Target, small ribosomal subunit protein bS6 from bacteria: MKQNLYETIIIIDPQLDQEKIEELVNKIQKIITDSGGSIRKVDQWGKKRMAYEIKKKQYGYYIYFFYESDGSVIDAIGKDFRLNEFILRDLTVKLDMKAVRQMEKGKIVDFRKFGRMNQNRMHRANA

Starting binder, a 63-residue minibinder: SEELKKELYPILIEVMDKEGLNKDQVQAIGDMIRYALYYYENYGYTEEEAISLYKAMIEEYLN

In silico complex, binder last:
């Protein structure tokens, strides 16, 4: 099966103690490895103030996972996240391996077209 | 850098909640994090400038 690079960020209940945080981290890592994946990095970003409340909480505890796996992991972690009452939000982004390799070769996507489009919309909005 | 990701990913989550993004939109805006990081690392952007670039790319994409 094709291996992809993924980044997953979860926001969990900030009142969860460190022992339960580690249990959650270990469970997610096990789901990834049981799916045939491998963990590249786990980083607990810690408690952060959110721009808005989620479930009446103004703070969330952010955890970052960087890992390699095939696509089956997405369904596996998604099912676990939906069943866990302490996970407030989750986000998974797949890294495009071709784009990553192109950036490593020094090739650049021209981001200036994004700026031109934004300027056009900003001018229209002001009119 | 890892510090910049800590600022960029929360922005994506906020946009997901406010705009109700579909899966393709989430992926596209997530990809923009790579570009913001690349320009921060290679073009002398400050963290604040890279965050501003990211927000501008999101706005162009959605509008």
């Amino acid at each position: 099966m094709k291996q992809n690079l993924y980044e997953t960020i979860i926001i969990i209940d900030p009142q969860l103690d460190q022992e339960k945080i580690e249990e959650l981290v270990n469970k997610i890592q096990k789901i990834i490895t049981d799916s045939g994946g491998s963990i590249r990095k786990v980083d607990q970003w810690g408690k952060k103030r959110m721009a808005y409340e989620i479930k009446k909480k103004q703070y969330g505890y952010y955890i970052y996972f960087f890992y390699e796996s095939d696509g089956s992991v997405i369904d596996a972690i998604g099912k676990d996240f939906r069943l866990n009452e302490f996970i407030l939000r989750d986000l998974t982004v797949k890294l495009d391996m071709k784009a990553v390799r192109q950036m490593e070769k020094g090739k650049i996507v021209d981001f200036r077209k994004f700026g031109r489009m934004n300027q056009n919309r900003m001018h229209r909005a002001n009119a | 850098s890892e510090e910049l990701k800590k600022e960029l990913y929360p922005i994506l989550i906020e946009v997901m909640d406010k705009e109700g993004l579909n899966k393709d939109q989430v992926q596209a805006i997530g990809d923009m994090i790579r570009y913001a990081l690349y320009y921060y690392e290679n073009y002398g952007y400050t963290e604040e400038e890279a965050i501003s670039l990211y927000k501008a790319m999101i706005e162009e994409y959605l509008n």

The binder's first helix lies across the target's strands, near W45, Y64, R89 and L91. Its second and third helices reach toward the target's K94, M103, F111 and F114. Every structure and outcome here comes from computation, not experiment. Each design is compared with the parent sequence, the best so far, and all mutations are in the binder.

## Design 1: D17M/Q27W

D17 forms a salt bridge with target R89 and a hydrogen bond with target Y52, while Q27 bonds to the backbone of target K94. Can two hydrophobic residues take over?

The pair is predicted to diminish binding sharply. M17 touches only target I54, while W27 meets target T92, V93 and K94. Lost polar pairings may be responsible, though neither mutation is tested alone.

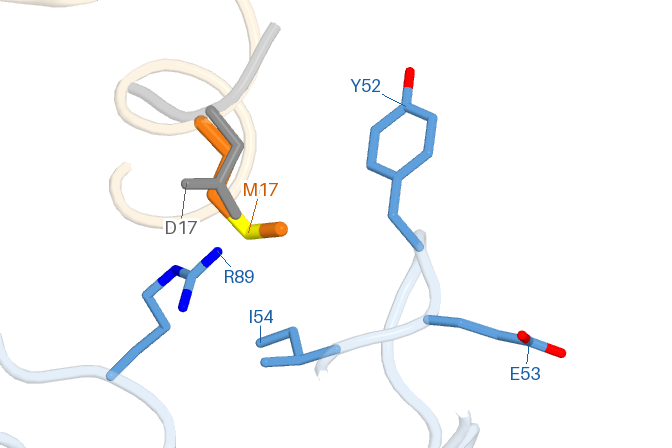
D17M near target Y52, I54 and R89, with the old side chain gray, the new one orange and target residues blue. In every panel, a dashed line is a polar contact in that particular model; the text goes by what most predictions agree on, which may be fewer bonds.

## Design 2: E7W/E60F

The binder's E7 grazes target K48, and E60 rests on target F114. How do aromatic rings fare here?

The calculation disfavors them. Neither ring finds a steady partner, and binder K6 loses its backbone hydrogen bond to target K48. The added bulk seems to buy no packing.

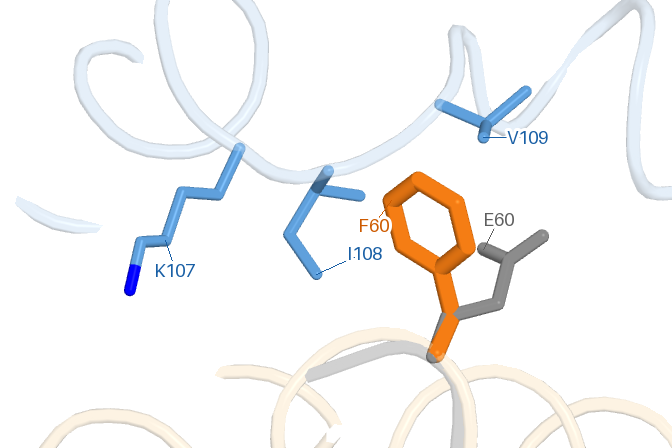
E60F near target K107, I108 and V109, with the old binder laid onto the new pose.

## Design 3: Y39A

Y39 lies against target F111 and hydrogen-bonds to the backbone of target V109. What happens without its ring?

Predicted binding barely moves. A39 still touches F111, and binder Y43 joins it, perhaps compensating.

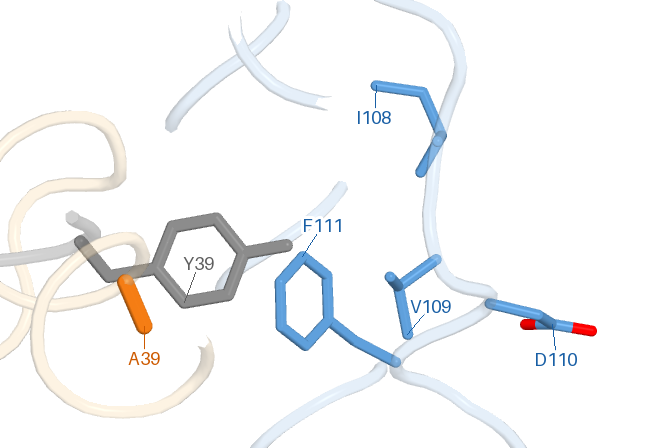
Y39A beside target I108, V109 and F111.

## Design 4: D17N/D31Q

D17 pairs with target R89 and Y52, while D31 only brushes target V93 and K94. What if both acids become amides?

This design is disfavored by the calculation. N17 hydrogen-bonds to both partners but cannot form the salt bridge, and Q31 bonds to the backbone of target D96. The missing charge at 17 is a plausible cause, though Q31 may contribute.

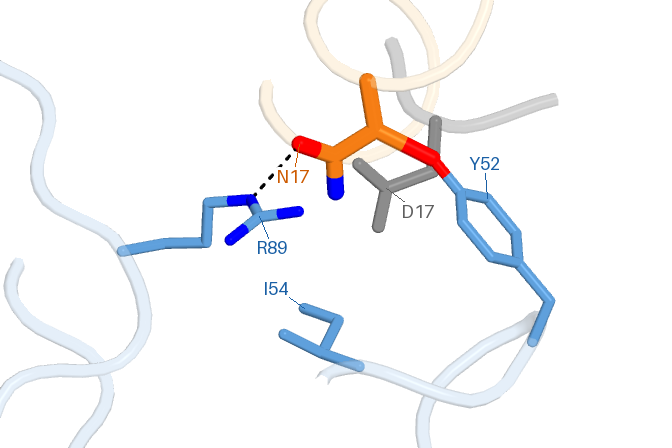
D17N with target Y52, I54 and R89.

## Design 5: M16R/E59R

M16 sits against target L91, and E59 has no steady target contact. What do two arginines do?

Together they are predicted to boost binding, and this becomes the parent sequence. R16 keeps the L91 contact and hydrogen-bonds to the backbone of target D90, despite the nearby positive charge of target R89. Binder V26 also reaches L91, while R59 finds no partner. The new bond may help, but the gain belongs to the pair.

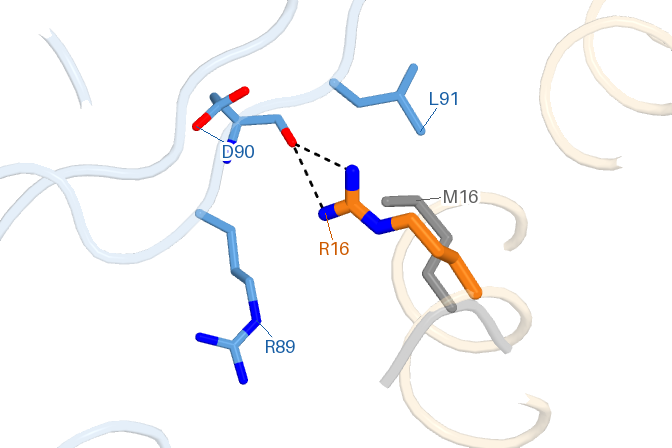
M16R beside target R89, D90 and L91.

## Design 6: Y38E/Y61H

Y38 lies on target M103 and E104, bonding to the M103 backbone, while Y61 skims target M122. How does replacing both tyrosines turn out?

The calculation strongly disfavors it. The binder has no reliable placement, so its contacts cannot be read. An acid near target E104, in place of a ring, could be the trouble.

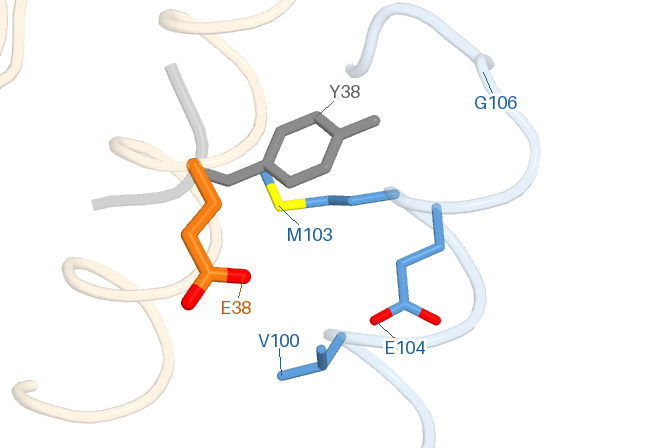
Y38E near target V100, M103 and E104, with the variant laid onto the earlier design's pose.

## Design 7: E2V/Q27M

E2 forms a salt bridge with target K41 but sits near the like charge of target D43. Q27 bonds to the backbone of target K94. Do nonpolar side chains suit these spots?

These two are predicted to diminish binding. V2 hardly reaches the target, and M27 touches target V93 and K94 without the hydrogen bond. Each seems to surrender a polar contact for little return.

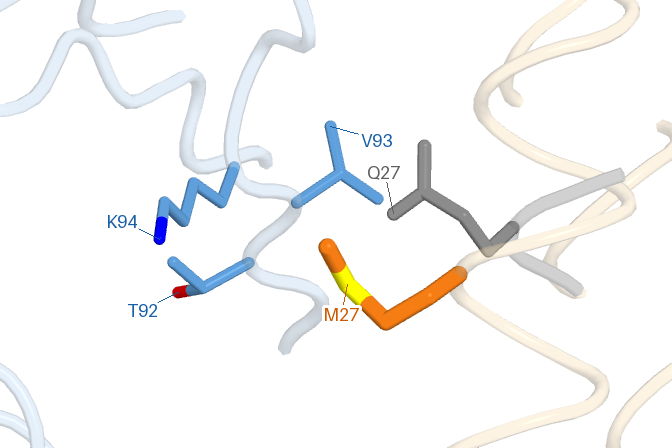
Q27M alongside target T92, V93 and K94.

## Design 8: L53V

L53 leans on target F111. Does a shorter side chain change anything?

The calculation sees essentially no difference. V53 still reaches F111, so the extra length appears unnecessary.

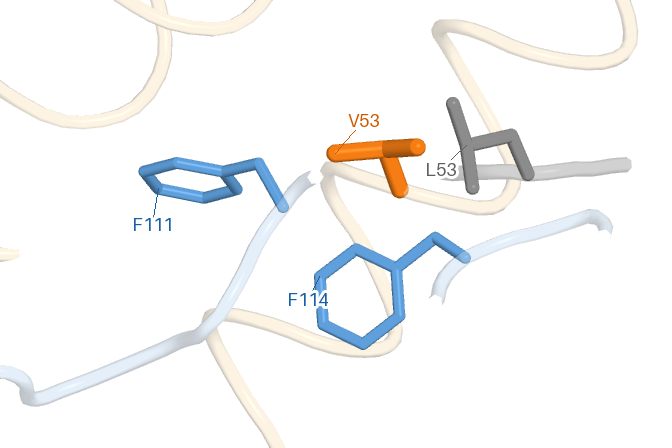
L53V near target F111 and F114.

## Design 9: R34I

R34 forms a salt bridge with target E7 and lies along target L95 and V100. What does isoleucine make of this mixed setting?

A large drop in binding is predicted. I34 retains both hydrophobic contacts but loses the salt bridge, suggesting that packing alone is not enough here.

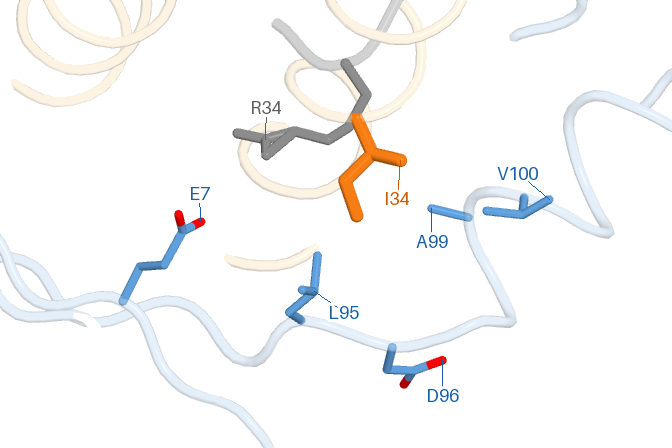
R34I with target E7, L95 and V100.

## Design 10: Q27V/N63W

Q27 hydrogen-bonds to the backbone of target K94, while N63, at the binder's end, has no steady partner. What follows from these substitutions?

They are heavily disfavored by the calculation. Neither new residue holds a target contact, and the binder shifts. Losing the K94 bond may contribute, although the tryptophan's role is unresolved.

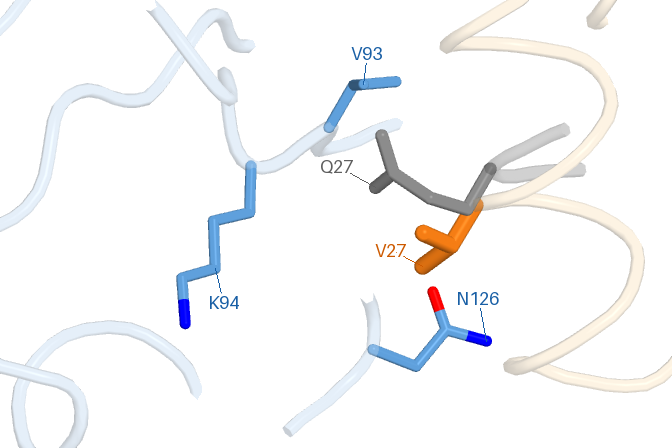
Q27V near target V93 and K94.

## Design 11: K5F/A28Y

K5 forms a salt bridge with target E7, hydrogen-bonds to target Y64 and rests on target W45. A28 makes no steady contact. How are two new rings received?

Predicted binding diminishes. F5 touches the same three residues without either polar bond, Y28 finds no partner, and the binder moves. Lysine may fit better because it combines a carbon chain with a charged tip.

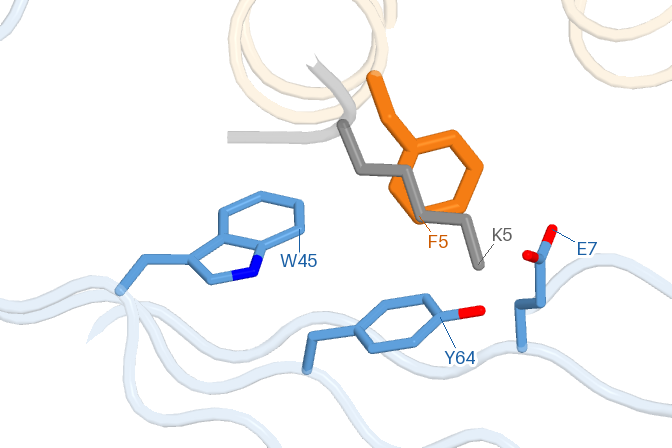
K5F among target E7, W45 and Y64.

## Design 12: E60D

In the current parent sequence, E60 has no steady target contact. Does shortening it matter?

The change is neutral in the calculation. D60 touches target F114, but this peripheral contact apparently adds little.

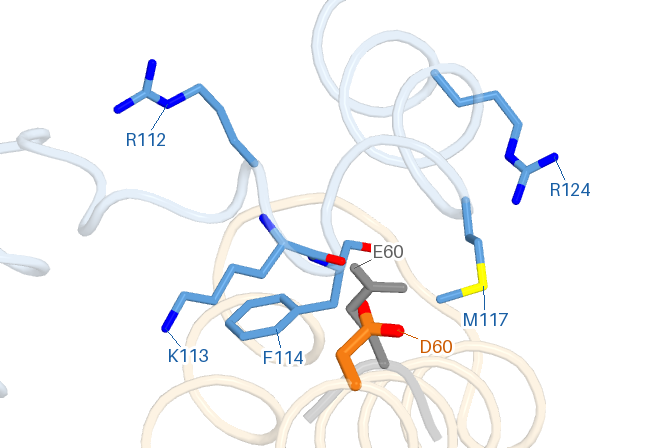
E60D near target K113, F114 and M117.

## Design 13: Q27L

Q27 rests on target K94 and bonds to its backbone. Can leucine, of similar size, stand in?

This single mutation is predicted to diminish binding greatly. L27 touches only target V93, and binder R16 and V26 leave target L91. Leucine's side chain cannot hydrogen-bond, and every replacement tried at 27 loses the K94 bond, which suggests it matters.

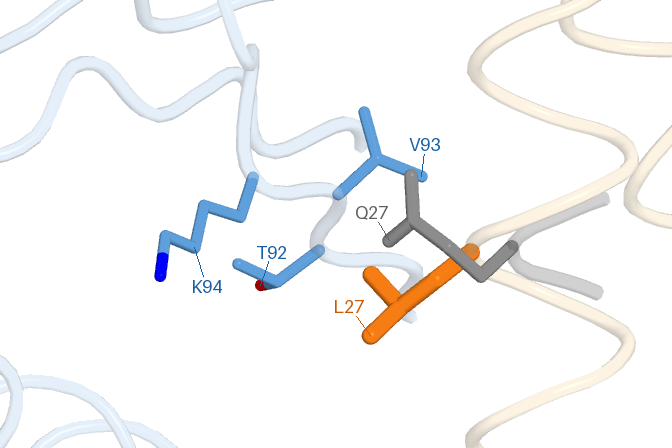
Q27L beside target T92, V93 and K94.

## Design 14: E2M

E2 sits between attraction to target K41 and repulsion from target D43. What does methionine do there?

It is favored by the calculation and joins the parent sequence. M2 gives up the salt bridge but packs against target K41, D43, W45 and Y64. Valine also removed the charge, in a double mutant, yet scarcely reached this surface, so methionine's length probably helps.

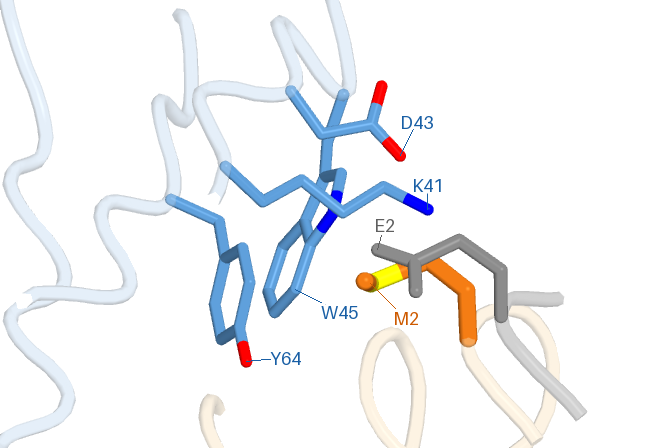
M2, from the E2M mutation, with target K41, D43, W45 and Y64.

## Design 15: R34K/G44D

R34 pairs with target E7 and touches target L95 and V100, while G44, in a loop, has no steady partner. What is the effect of changing both?

The calculation disfavors the combination. K34 keeps the salt bridge but loses V100, D44 barely meets target R121, and the binder shifts. Either arginine's fuller packing or glycine's flexibility could be what is missed.

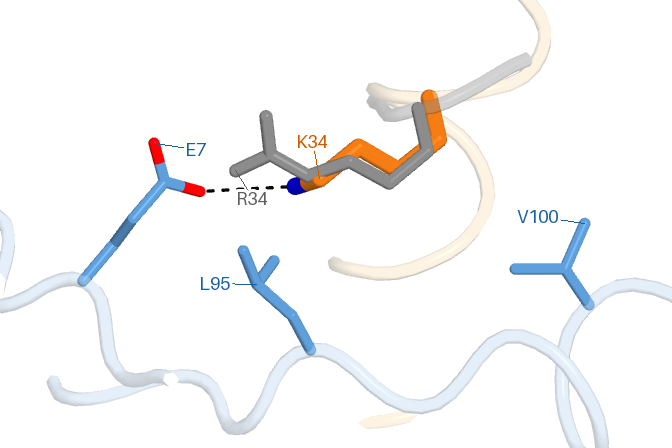
R34K with target E7, L95 and V100.

## Design 16: L12I

L12 packs against target L91. Does the position of its branch matter?

Predicted binding holds level. I12 keeps the contact, although binder Y9, R16 and V26 lose theirs with L91. Those contacts therefore seem insufficient to explain the earlier outcomes.

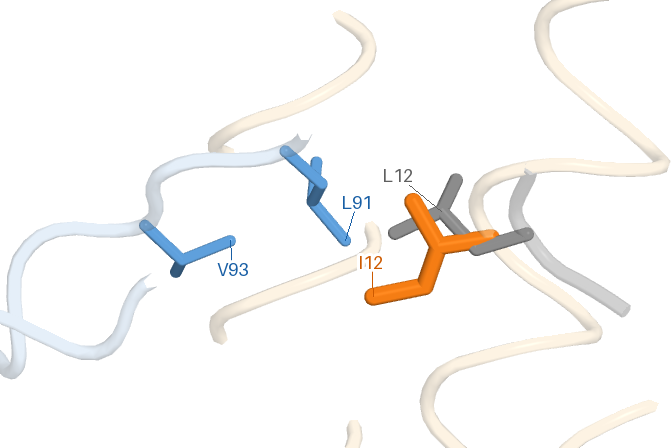
L12I near target L91 and V93.

## Design 17: Y9F

Y9 hydrogen-bonds to target E7 and spreads over target I9, W45, L91 and V93. What does removing its hydroxyl do?

The calculation has no real preference. The hydrogen bond goes and the binder shifts, but F9 keeps all the packing, so the ring probably does most of the work.

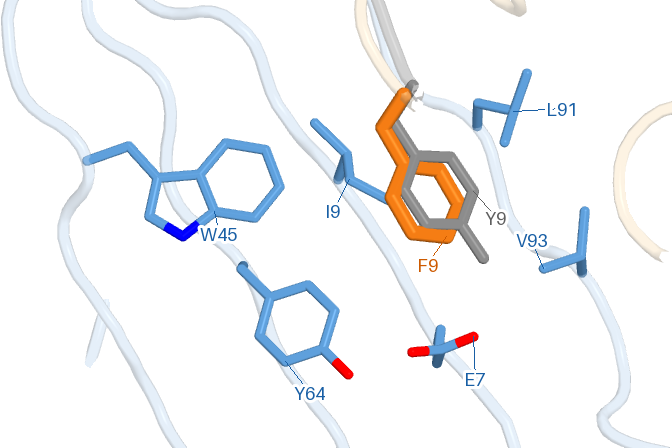
Y9F among target E7, I9, W45, L91 and V93.

## Design 18: K23A

K23 has no steady contact with the target. What comes of trimming it?

Binding is predicted to stay about the same. A23 has no partner either, as fits a position outside the interface.

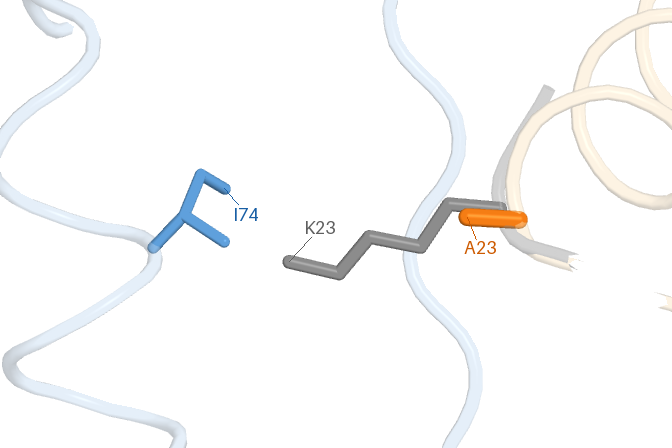
K23A shown with target I74.

## Design 19: Y38F/L53I

Y38 packs against target M103 and E104 and bonds to both backbones, while L53 touches target F111. How does this pair of close substitutes fare?

It is neither favored nor disfavored by the calculation. F38 keeps only its packing on M103, and I53 loses steady contact. The hydroxyl at 38 and the contact at 53 both appear dispensable.

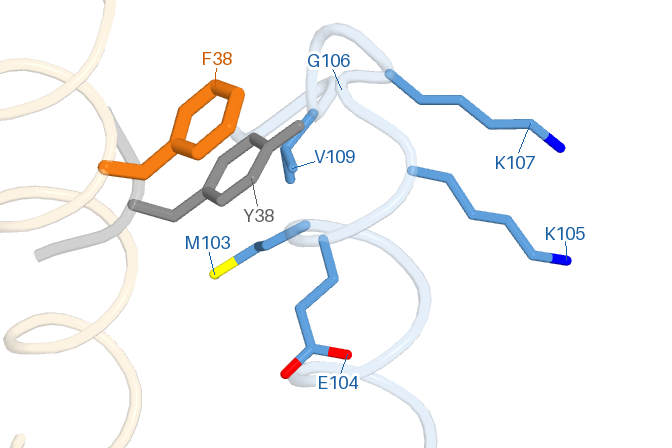
Y38F beside target M103 and E104.

## The resulting binder

The best design overall is design 14, carrying E2M/M16R/E59R: SMELKKELYPILIEVRDKEGLNKDQVQAIGDMIRYALYYYENYGYTEEEAISLYKAMIREYLN

The calculation favors it strongly over the starting binder and models its interface with confidence.

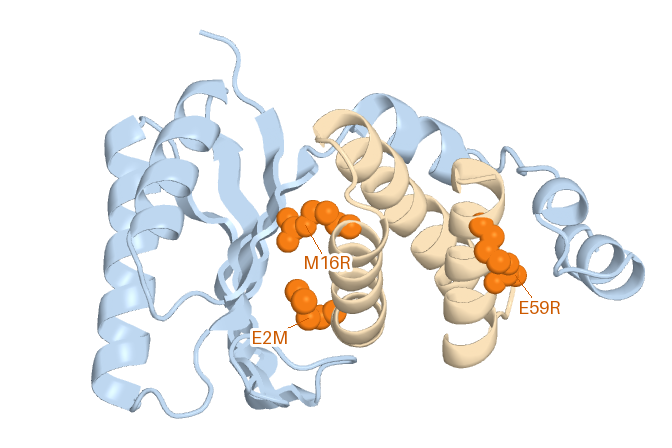
The final complex, with the target pale blue, the binder pale orange and side chains that differ from the start as orange spheres.

## What the target wants

The clearest predicted preferences are for a long, flexible hydrophobic side chain at binder position 2, reaching target W45 and Y64; glutamine at 27, bonding to the backbone of target K94; and arginine at 34, pairing with target E7 while packing on target L95 and V100.

With less certainty, because the evidence comes from double mutants, the predictions favor lysine at 5 near target E7, aspartate at 17 facing target R89, and arginine at 16, which arrived together with R59. Aromatic rings at 9 and 38 cover hydrophobic target surface and appear not to need their hydroxyls. Positions 12, 23, 39, 53 and 60 tolerate the conservative or smaller replacements tried.

The predictions argue against hydrophobic replacements at 27 and 34, and probably at 5 and 17. They also suggest avoiding an acid at 38 and bulky rings where there is no target surface to meet.